The surface this antibody Fv covers on an acylphosphatase from Echinimonadaceae consists of a helix, the strand beside it and the neighbouring loops. The helix presents acidic side chains, while the strand offers backbone groups for hydrogen bonding.

Target sequence: MSQAAFKGYISGLVQGVGFRFHTMQKAQQLYLNGYAENLADGRVCVYAEGEMNHLQNLVDWLEEGPPSAQVSTITVEWQEQIGIEGFDIR

Starting design: VH: EVQLVESGGGLVQPGGSLRLSCAASGFTLSYHRMHWVRQAPGKGLEWVASIHPNVGGISYADSVKGRFTISADTSKNTAYLQMNSLRAEDTAVYYCARNPRLEPGSISRGSPDYWGQGTLVTVSS VL: DIQMTQSPSSLSASVGDRVTITCRASQSLDYIVVAWYQQKPGKAPKLLIYSTDNLESGVPSRFSGSRSGTDFTLTISSLQPEDFATYYCQQSLSSKFLTFGQGTKVELK

Structure prediction before any mutation:
Amino acid sequence: MSQAAFKGYISGLVQGVGFRFHTMQKAQQLYLNGYAENLADGRVCVYAEGEMNHLQNLVDWLEEGPPSAQVSTITVEWQEQIGIEGFDIR
Amino acid sequence: EVQLVESGGGLVQPGGSLRLSCAASGFTLSYHRMHWVRQAPGKGLEWVASIHPNVGGISYADSVKGRFTISADTSKNTAYLQMNSLRAEDTAVYYCARNPRLEPGSISRGSPDYWGQGTLVTVSS
Amino acid sequence: DIQMTQSPSSLSASVGDRVTITCRASQSLDYIVVAWYQQKPGKAPKLLIYSTDNLESGVPSRFSGSRSGTDFTLTISSLQPEDFATYYCQQSLSSKFLTFGQGTKVELK
Repeated sequence: MSQAAFKGYISGLVQGVGFRFHTMQKAQQLYLNGYAENLADGRVCVYAEGEMNHLQNLVDWLEEGPPSAQVSTITVEWQEQIGIEGFDIR
Repeated sequence: EVQLVESGGGLVQPGGSLRLSCAASGFTLSYHRMHWVRQAPGKGLEWVASIHPNVGGISYADSVKGRFTISADTSKNTAYLQMNSLRAEDTAVYYCARNPRLEPGSISRGSPDYWGQGTLVTVSS
Repeated sequence: DIQMTQSPSSLSASVGDRVTITCRASQSLDYIVVAWYQQKPGKAPKLLIYSTDNLESGVPSRFSGSRSGTDFTLTISSLQPEDFATYYCQQSLSSKFLTFGQGTKVELK
């Protein structure tokens, strides 16, 4: 199936609420590789690569976030895969 | 073309129940957060509840918690609002509305882009 | 808990006037975004502006949105006959729920 990657930037009450951990769990369920990291400006950055349909499902989930998060806005840009093994919290 | 059609409104006595339906066409409902928003006669808009069928998130306004239940049947492309223990202050036109699905390469739209025409619920003795 | 206080509650204007409606957030958070809706009697709300300043497709360019601090503004640069309606701001601090302002009725003078 079609292989792709995206980088997403999530704004809101998204740090200190388990966002990166739950993103890793969701990405693992979707067989996606990448990482999630907290940015200094208060956003979370998510990179994911894998099958296009699974990536789109992860994007849908990121807009909602885990129960304790408040996701205000998100941007998502397609890019070339970088070839990460597994899904890291950074 | 996107359409949302609400149904199930009517006249009901206090303490009664109604189930509202929101039939969606022109898009796959399960990919979108769906809202119920009500408007009492001559009043403003009041958010009631929301559900994202695929993600599973459900939220309720405090004024309806424990009395209303939002649900979706993805095989029928339809959302529902079960309303129990109805009160006079629940009298309103009930709209369903959808959030757009975020597309890569664009900014989140976090607000409903399509609304149905509404269904009237009147709670009166 | 973010409340949106909308002002004025009503205004009278003539065709061609510049109209400004303000919605004030109860807290100053950088990530707050606001949408603006138009509603005519007996009709559902129609989205005009999303994410504070983005014009929805098919909406005339005379509508614009902006932010200054905790104040969010809808501007109609030259009021047209079809613009007499009630306008609502809507805050989406989280995609999971919606918070509406009280509304502003724009009437023909």

The prefixes H: and L: mark the binder's heavy and light chains, each numbered sequentially, and unprefixed residues are the target's. All structures and all effects of mutations are inferred from computer modelling, not measured. Each variant is compared with the parent sequence, the best design up to that point.

## L:Tyr31→Gln

In CDR-L1, L:Tyr31 rests against Gly12 and Ser72 and makes a backbone hydrogen bond with the latter. Compared with the parent sequence, the glutamine variant shows a large predicted loss of affinity. The hydrogen bond and Gly12 contact survive, but packing on Ser72 does not, suggesting that glutamine covers too little of this patch.

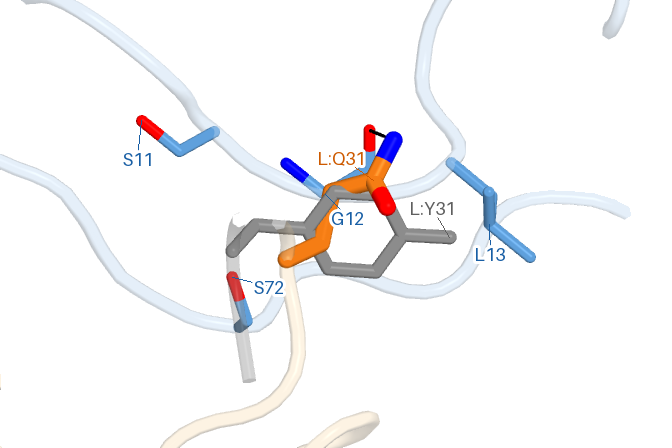
L:Tyr31→Gln beside Gly12, Leu13 and Ser72, with the old side chain gray, the new one orange and target residues blue. Each close-up shows one of several predicted models, with close polar atoms joined by dashes; the description keeps to bonds found in a majority of the models.

## L:Ser92→Asp

L:Ser92, in CDR-L3, only grazes Ser72. With aspartate, predicted affinity is compromised. A backbone hydrogen bond to Ser72 appears, but L:Tyr31 again stops packing there, which may outweigh the gain.

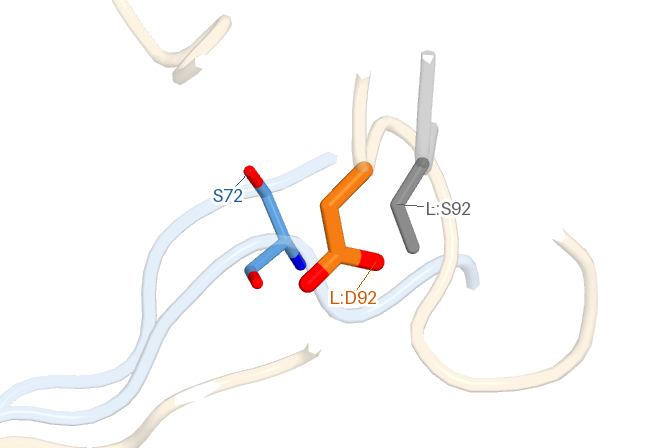
L:Ser92→Asp next to Ser72.

## L:Tyr31→Phe

This mutation removes only the hydroxyl from the ring lying on Gly12 and Ser72. The variant is predicted to bind neither more tightly nor more weakly. Phenylalanine keeps the contacts and adds Leu13, so the hydroxyl appears dispensable. H:Arg101 loses its packing on Asp60 in both this and the glutamine variant, making that an unlikely cause of their difference.

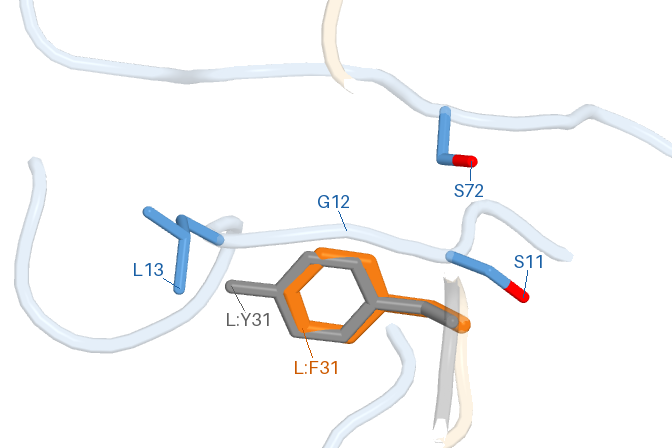
L:Tyr31→Phe with Gly12, Leu13 and Ser72.

## H:Arg101→Gln + H:Pro104→Met

In CDR-H3, H:Arg101 forms a salt bridge with Asp60 on the helix, and H:Pro104 leans on Trp78. The modelled variant is likely a poorer binder than the parent sequence. Glutamine makes a neutral hydrogen bond to Asp60, while methionine still packs only on Trp78. The lost charge pair is a plausible cause, though the mutations are not separated.

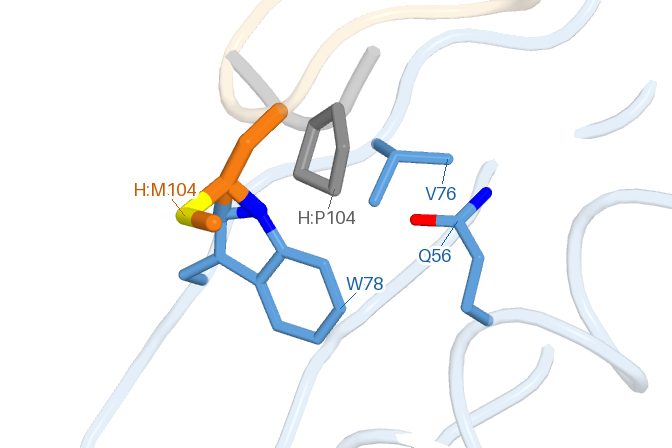
H:Pro104→Met near Gln56, Val76 and Trp78.

## H:Arg101→Ile + H:Ile107→Val

Here the arginine paired with Asp60 changes along with H:Ile107, which lies against Thr75. Relative to the parent sequence, predicted affinity falls steeply. The model cannot place this binder reliably, so no new contacts can be read. Isoleucine can neither pair with nor hydrogen-bond to a carboxylate through its side chain, but valine may share the blame.

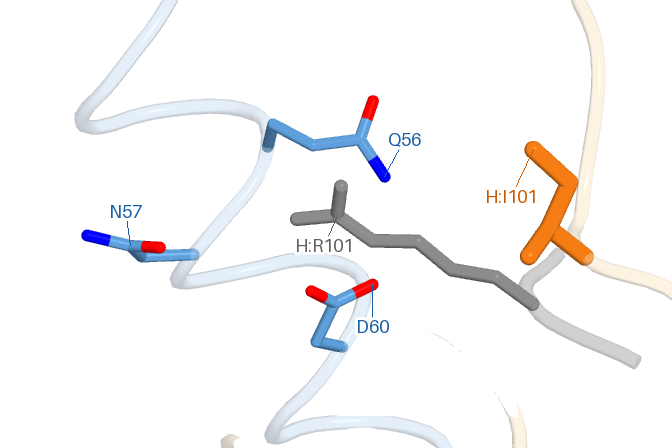
H:Arg101→Ile near Gln56, Asn57 and Asp60.

## H:Ile107→Thr + H:Gly110→Asn

H:Ile107 makes a nonpolar contact with Thr75, while H:Gly110, further along CDR-H3, has no lasting partner. Predicted affinity is improved, and the variant becomes the parent sequence.

H:Thr107 hydrogen-bonds to Thr75, and H:Asn110 to the backbone of Ser72. L:Leu93 also gains a backbone hydrogen bond with Ser72, as L:Tyr31 loses its own. Polar side chains seem to suit this polar stretch of strand, although neither mutation can be credited alone.

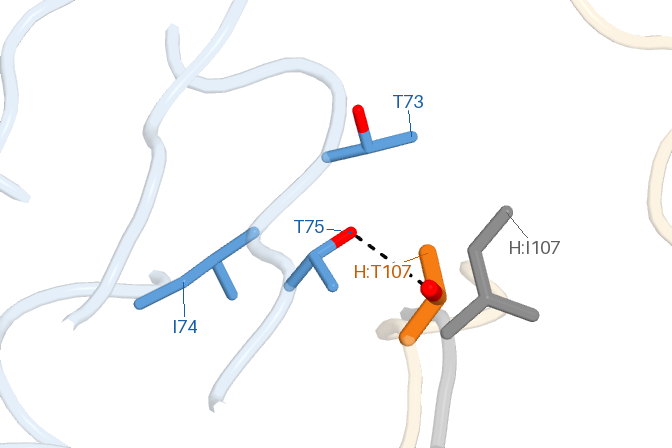
H:Ile107→Thr alongside Thr73, Ile74 and Thr75.

## L:Ser95→Gly

L:Ser95, in CDR-L3, hydrogen-bonds to the backbone of Glu63 and pairs backbone to backbone with Val71. Once glycine is introduced, the Fv is predicted to bind more tightly, and the mutation is carried forward.

Glycine itself merely brushes Glu63. Elsewhere, H:Thr107 gains packing on Thr73, H:Asn110 bonds to the Val71 backbone and L:Tyr31 reaches Leu13, while a few other contacts lapse. A smaller, more flexible residue may let the surrounding loops settle better.

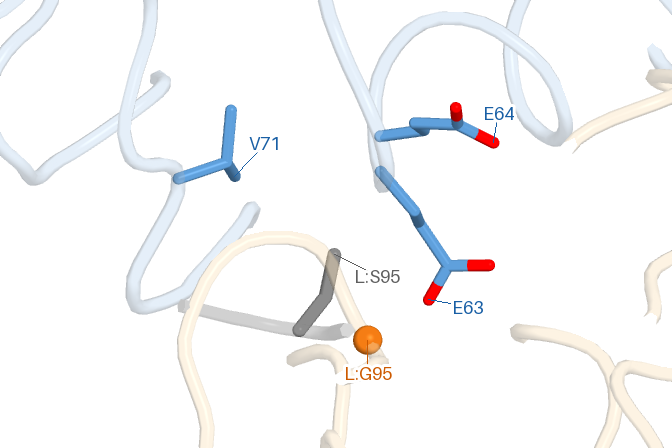
L:Ser95→Gly with Glu63, Glu64 and Val71.

## L:Ser51→Ala + L:Ser94→Gly

L:Ser51, in CDR-L2, hardly reaches Thr73, whereas L:Ser94 now packs on Glu64 and hydrogen-bonds to the backbones of Glu64, Ala69 and Val71. This pair is expected to give a poorer binder than the parent sequence. Alanine remains peripheral, and glycine keeps only the backbone pairing with Val71. The missing hydroxyl at L:94 is the likelier cause, though it is not tested alone.

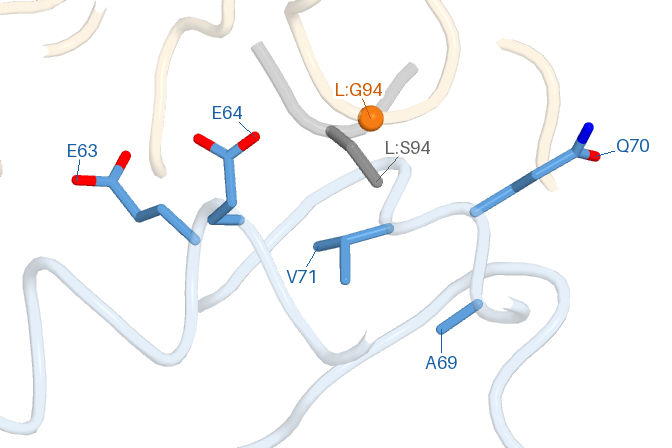
L:Ser94→Gly among Glu64, Ala69, Gln70 and Val71.

## L:Leu93→Ala

L:Leu93 lies across Gln70 and Ser72. Against the parent sequence, the alanine variant shows a predicted loss of affinity. The methyl group only skims the target, and neighbouring L:Ser94 loses its bonds to Glu64 and Ala69. A larger side chain probably helps to seat CDR-L3.

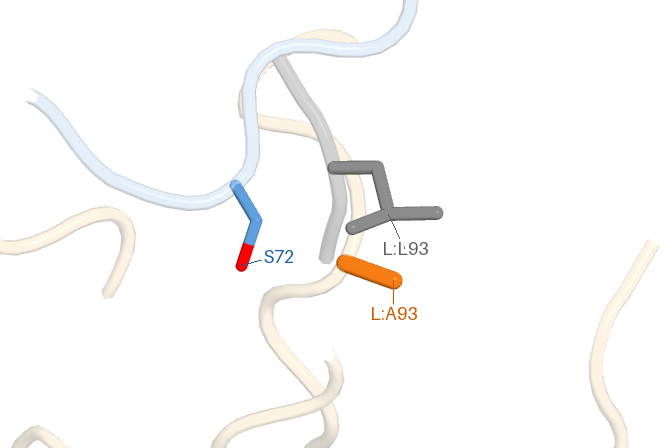
L:Leu93→Ala near Ser72, with the old binder laid onto the new pose.

## H:Gly57→Ser + H:Thr107→Leu

H:Gly57, in CDR-H2, has only fleeting contact with Glu64, while H:Thr107 packs on Thr73 and bonds to Thr75. Computed affinity is essentially unaltered, and the parent sequence stays. Serine gains a hydrogen bond to Glu64, but leucine makes little contact with the strand. The effects may cancel, or both may be small.

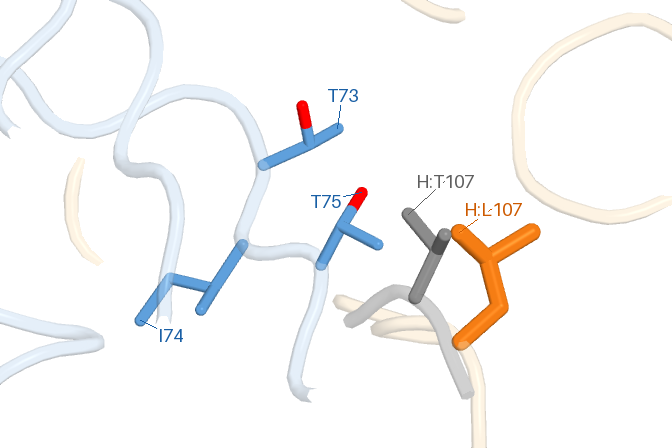
H:Thr107→Leu beside Thr73, Ile74 and Thr75.

## L:Lys96→Arg

L:Lys96, in CDR-L3, forms a salt bridge with Glu64. With arginine in its place, the Fv becomes a much weaker binder in the prediction. The bridge persists, and hydrogen bonds form to the backbones of Glu64, Gly65, Pro66 and Ala69. However, L:Val33, L:Leu93 and L:Ser94 each lose a contact. The bulkier guanidinium may displace its neighbours, although the contacts hardly explain so large a drop.

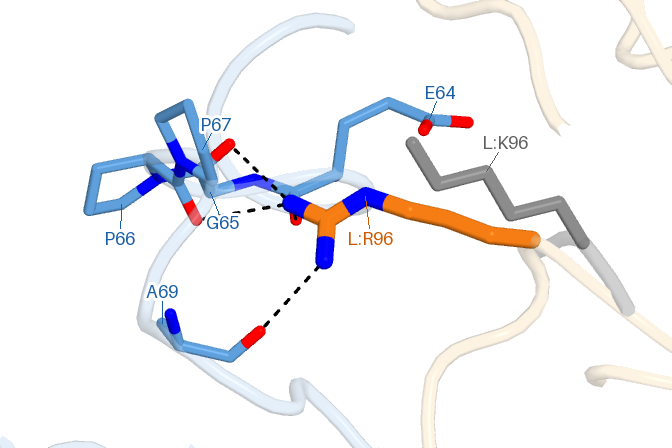
L:Lys96→Arg with Glu64, Gly65, Pro66 and Ala69.

## H:Pro104→Ile

H:Pro104 touches only Trp78. The modelled isoleucine variant is likely a better binder, and it becomes the new parent sequence.

Isoleucine packs against Phe6, Leu55, Val59, Val76 and Trp78, a hydrophobic pocket between helix and sheet, and makes a backbone hydrogen bond with Trp78. H:Arg101 and H:Leu102 also gain contacts with Gln56. Burying a branched side chain probably drives the gain, and leaving proline frees a backbone NH. Methionine, tried earlier alongside H:Gln101, reached only Trp78, so shape may matter as well as hydrophobicity.

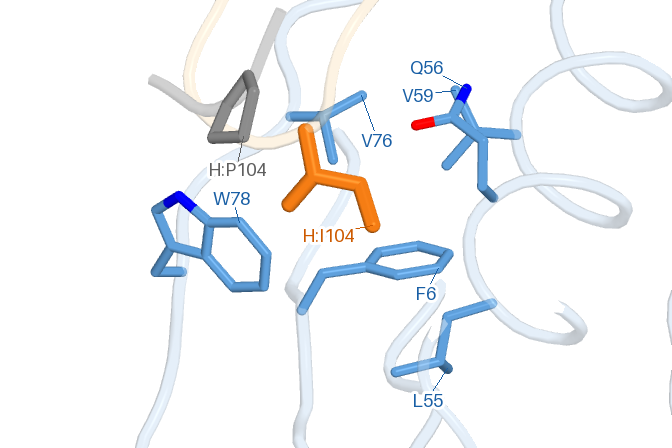
H:Pro104→Ile amid Phe6, Leu55, Val59, Val76 and Trp78.

## H:Val55→Thr

H:Val55, in CDR-H2, sits on Asp60, Trp61 and Glu64. Compared with the parent sequence, the threonine variant shows no real change in predicted affinity and is not retained. The similarly shaped side chain stays on Asp60 and trades its other packing for a hydrogen bond to Glu64, apparently an even exchange.

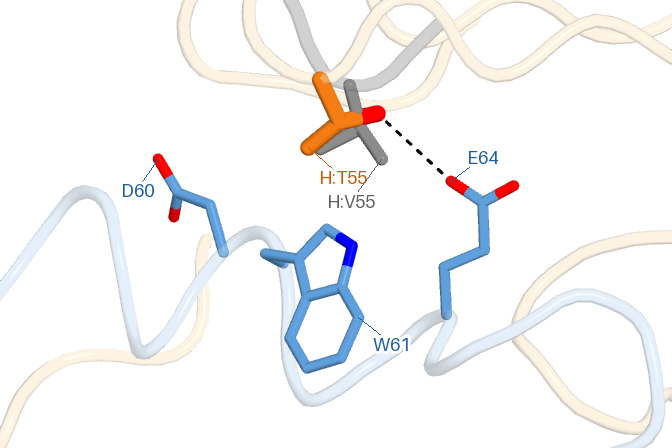
H:Val55→Thr against Asp60, Trp61 and Glu64.

## H:Ile104→Pro + L:Leu93→His

H:Ile104 occupies the hydrophobic pocket, and L:Leu93 rests on Gln70. Predicted affinity is severely compromised. Proline again touches only Trp78, and the CDR-H3 contacts with Gln56 vanish, while histidine both packs on and bonds to Gln70. Since the proline undoes a mutation that helped on its own, the emptied pocket probably explains at least part of the loss.

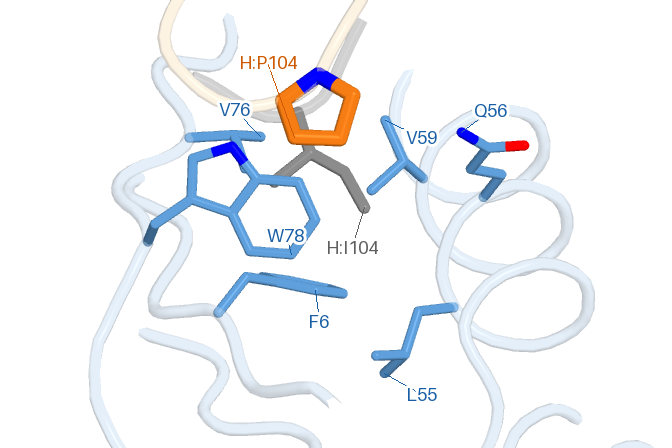
H:Ile104→Pro with Phe6, Leu55, Val59, Val76 and Trp78.

## H:Ser106→Phe

H:Ser106 pairs with Val76 backbone to backbone. With phenylalanine, the Fv is expected to bind about as tightly as before, and the parent sequence stands. The pairing persists and the ring finds no partner, suggesting that this position works through its main chain.

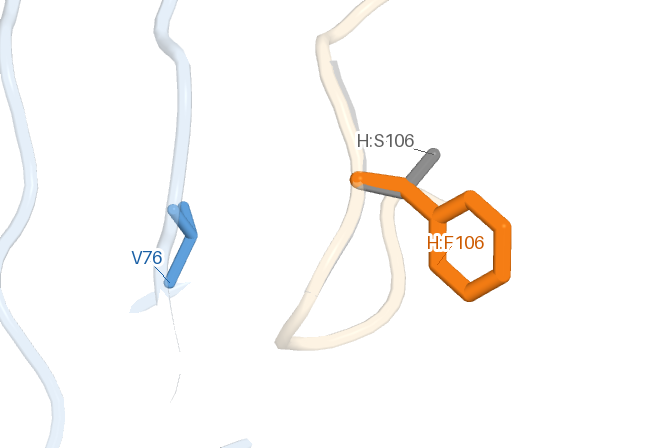
H:Ser106→Phe beside Val76.

## L:Tyr31→Arg + L:Leu93→Asn

L:Tyr31 covers Gly12 and Ser72, with its backbone hydrogen bond to Ser72 restored, and L:Leu93 lies on Gln70. In the model, this variant is likely on par with the parent sequence, which is kept. Arginine retains only the packing on Ser72, and asparagine hydrogen-bonds to Gln70. In this pairing at least, a long side chain seems able to stand in for the ring.

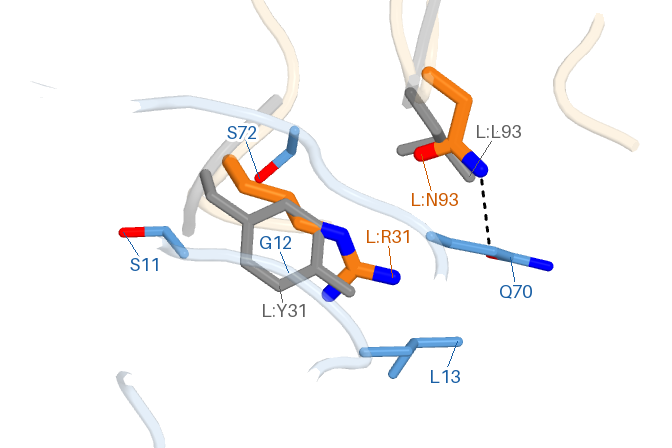
L:Tyr31→Arg + L:Leu93→Asn near Gly12, Leu13, Gln70 and Ser72.

## What the target asks of a binder

The best design carries H:Pro104→Ile + H:Ile107→Thr + H:Gly110→Asn + L:Ser95→Gly. It has a confidently modelled interface and is predicted to bind far better than the starting design.

Final design: VH: EVQLVESGGGLVQPGGSLRLSCAASGFTLSYHRMHWVRQAPGKGLEWVASIHPNVGGISYADSVKGRFTISADTSKNTAYLQMNSLRAEDTAVYYCARNPRLEIGSTSRNSPDYWGQGTLVTVSS VL: DIQMTQSPSSLSASVGDRVTITCRASQSLDYIVVAWYQQKPGKAPKLLIYSTDNLESGVPSRFSGSRSGTDFTLTISSLQPEDFATYYCQQSLSGKFLTFGQGTKVELK

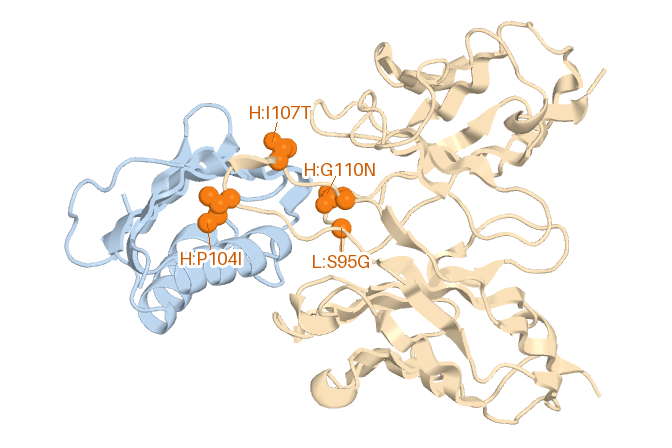
The whole final complex, with the target pale blue, the binder pale orange and side chains that differ from the start as orange spheres.

The predictions favor a CDR-H3 that fills the space between helix and sheet, with isoleucine at H:104 in the pocket and H:Leu102 nearby on Val59, Ile74 and Val76. The backbones of H:Gly105, H:Ser106 and H:Ser108 pair with the strand, and the polar combination of H:Thr107 and H:Asn110 is favored alongside. The acidic helix is met by positive charges, H:Arg101 at Asp60 and H:Arg33 at Glu64, while H:55 accepts valine or threonine.

On the light chain, the predictions favor a side chain at L:31 large enough to pack on Ser72, something bigger than alanine at L:93, glycine at L:95, lysine at L:96 and probably serine at L:94. They argue against proline at H:104, glutamine at L:31, aspartate at L:92 and arginine at L:96, and less certainly against removing the charge at H:101. Extra hydrogen bonds appear to be a poor bargain here when they cost existing packing around Ser72.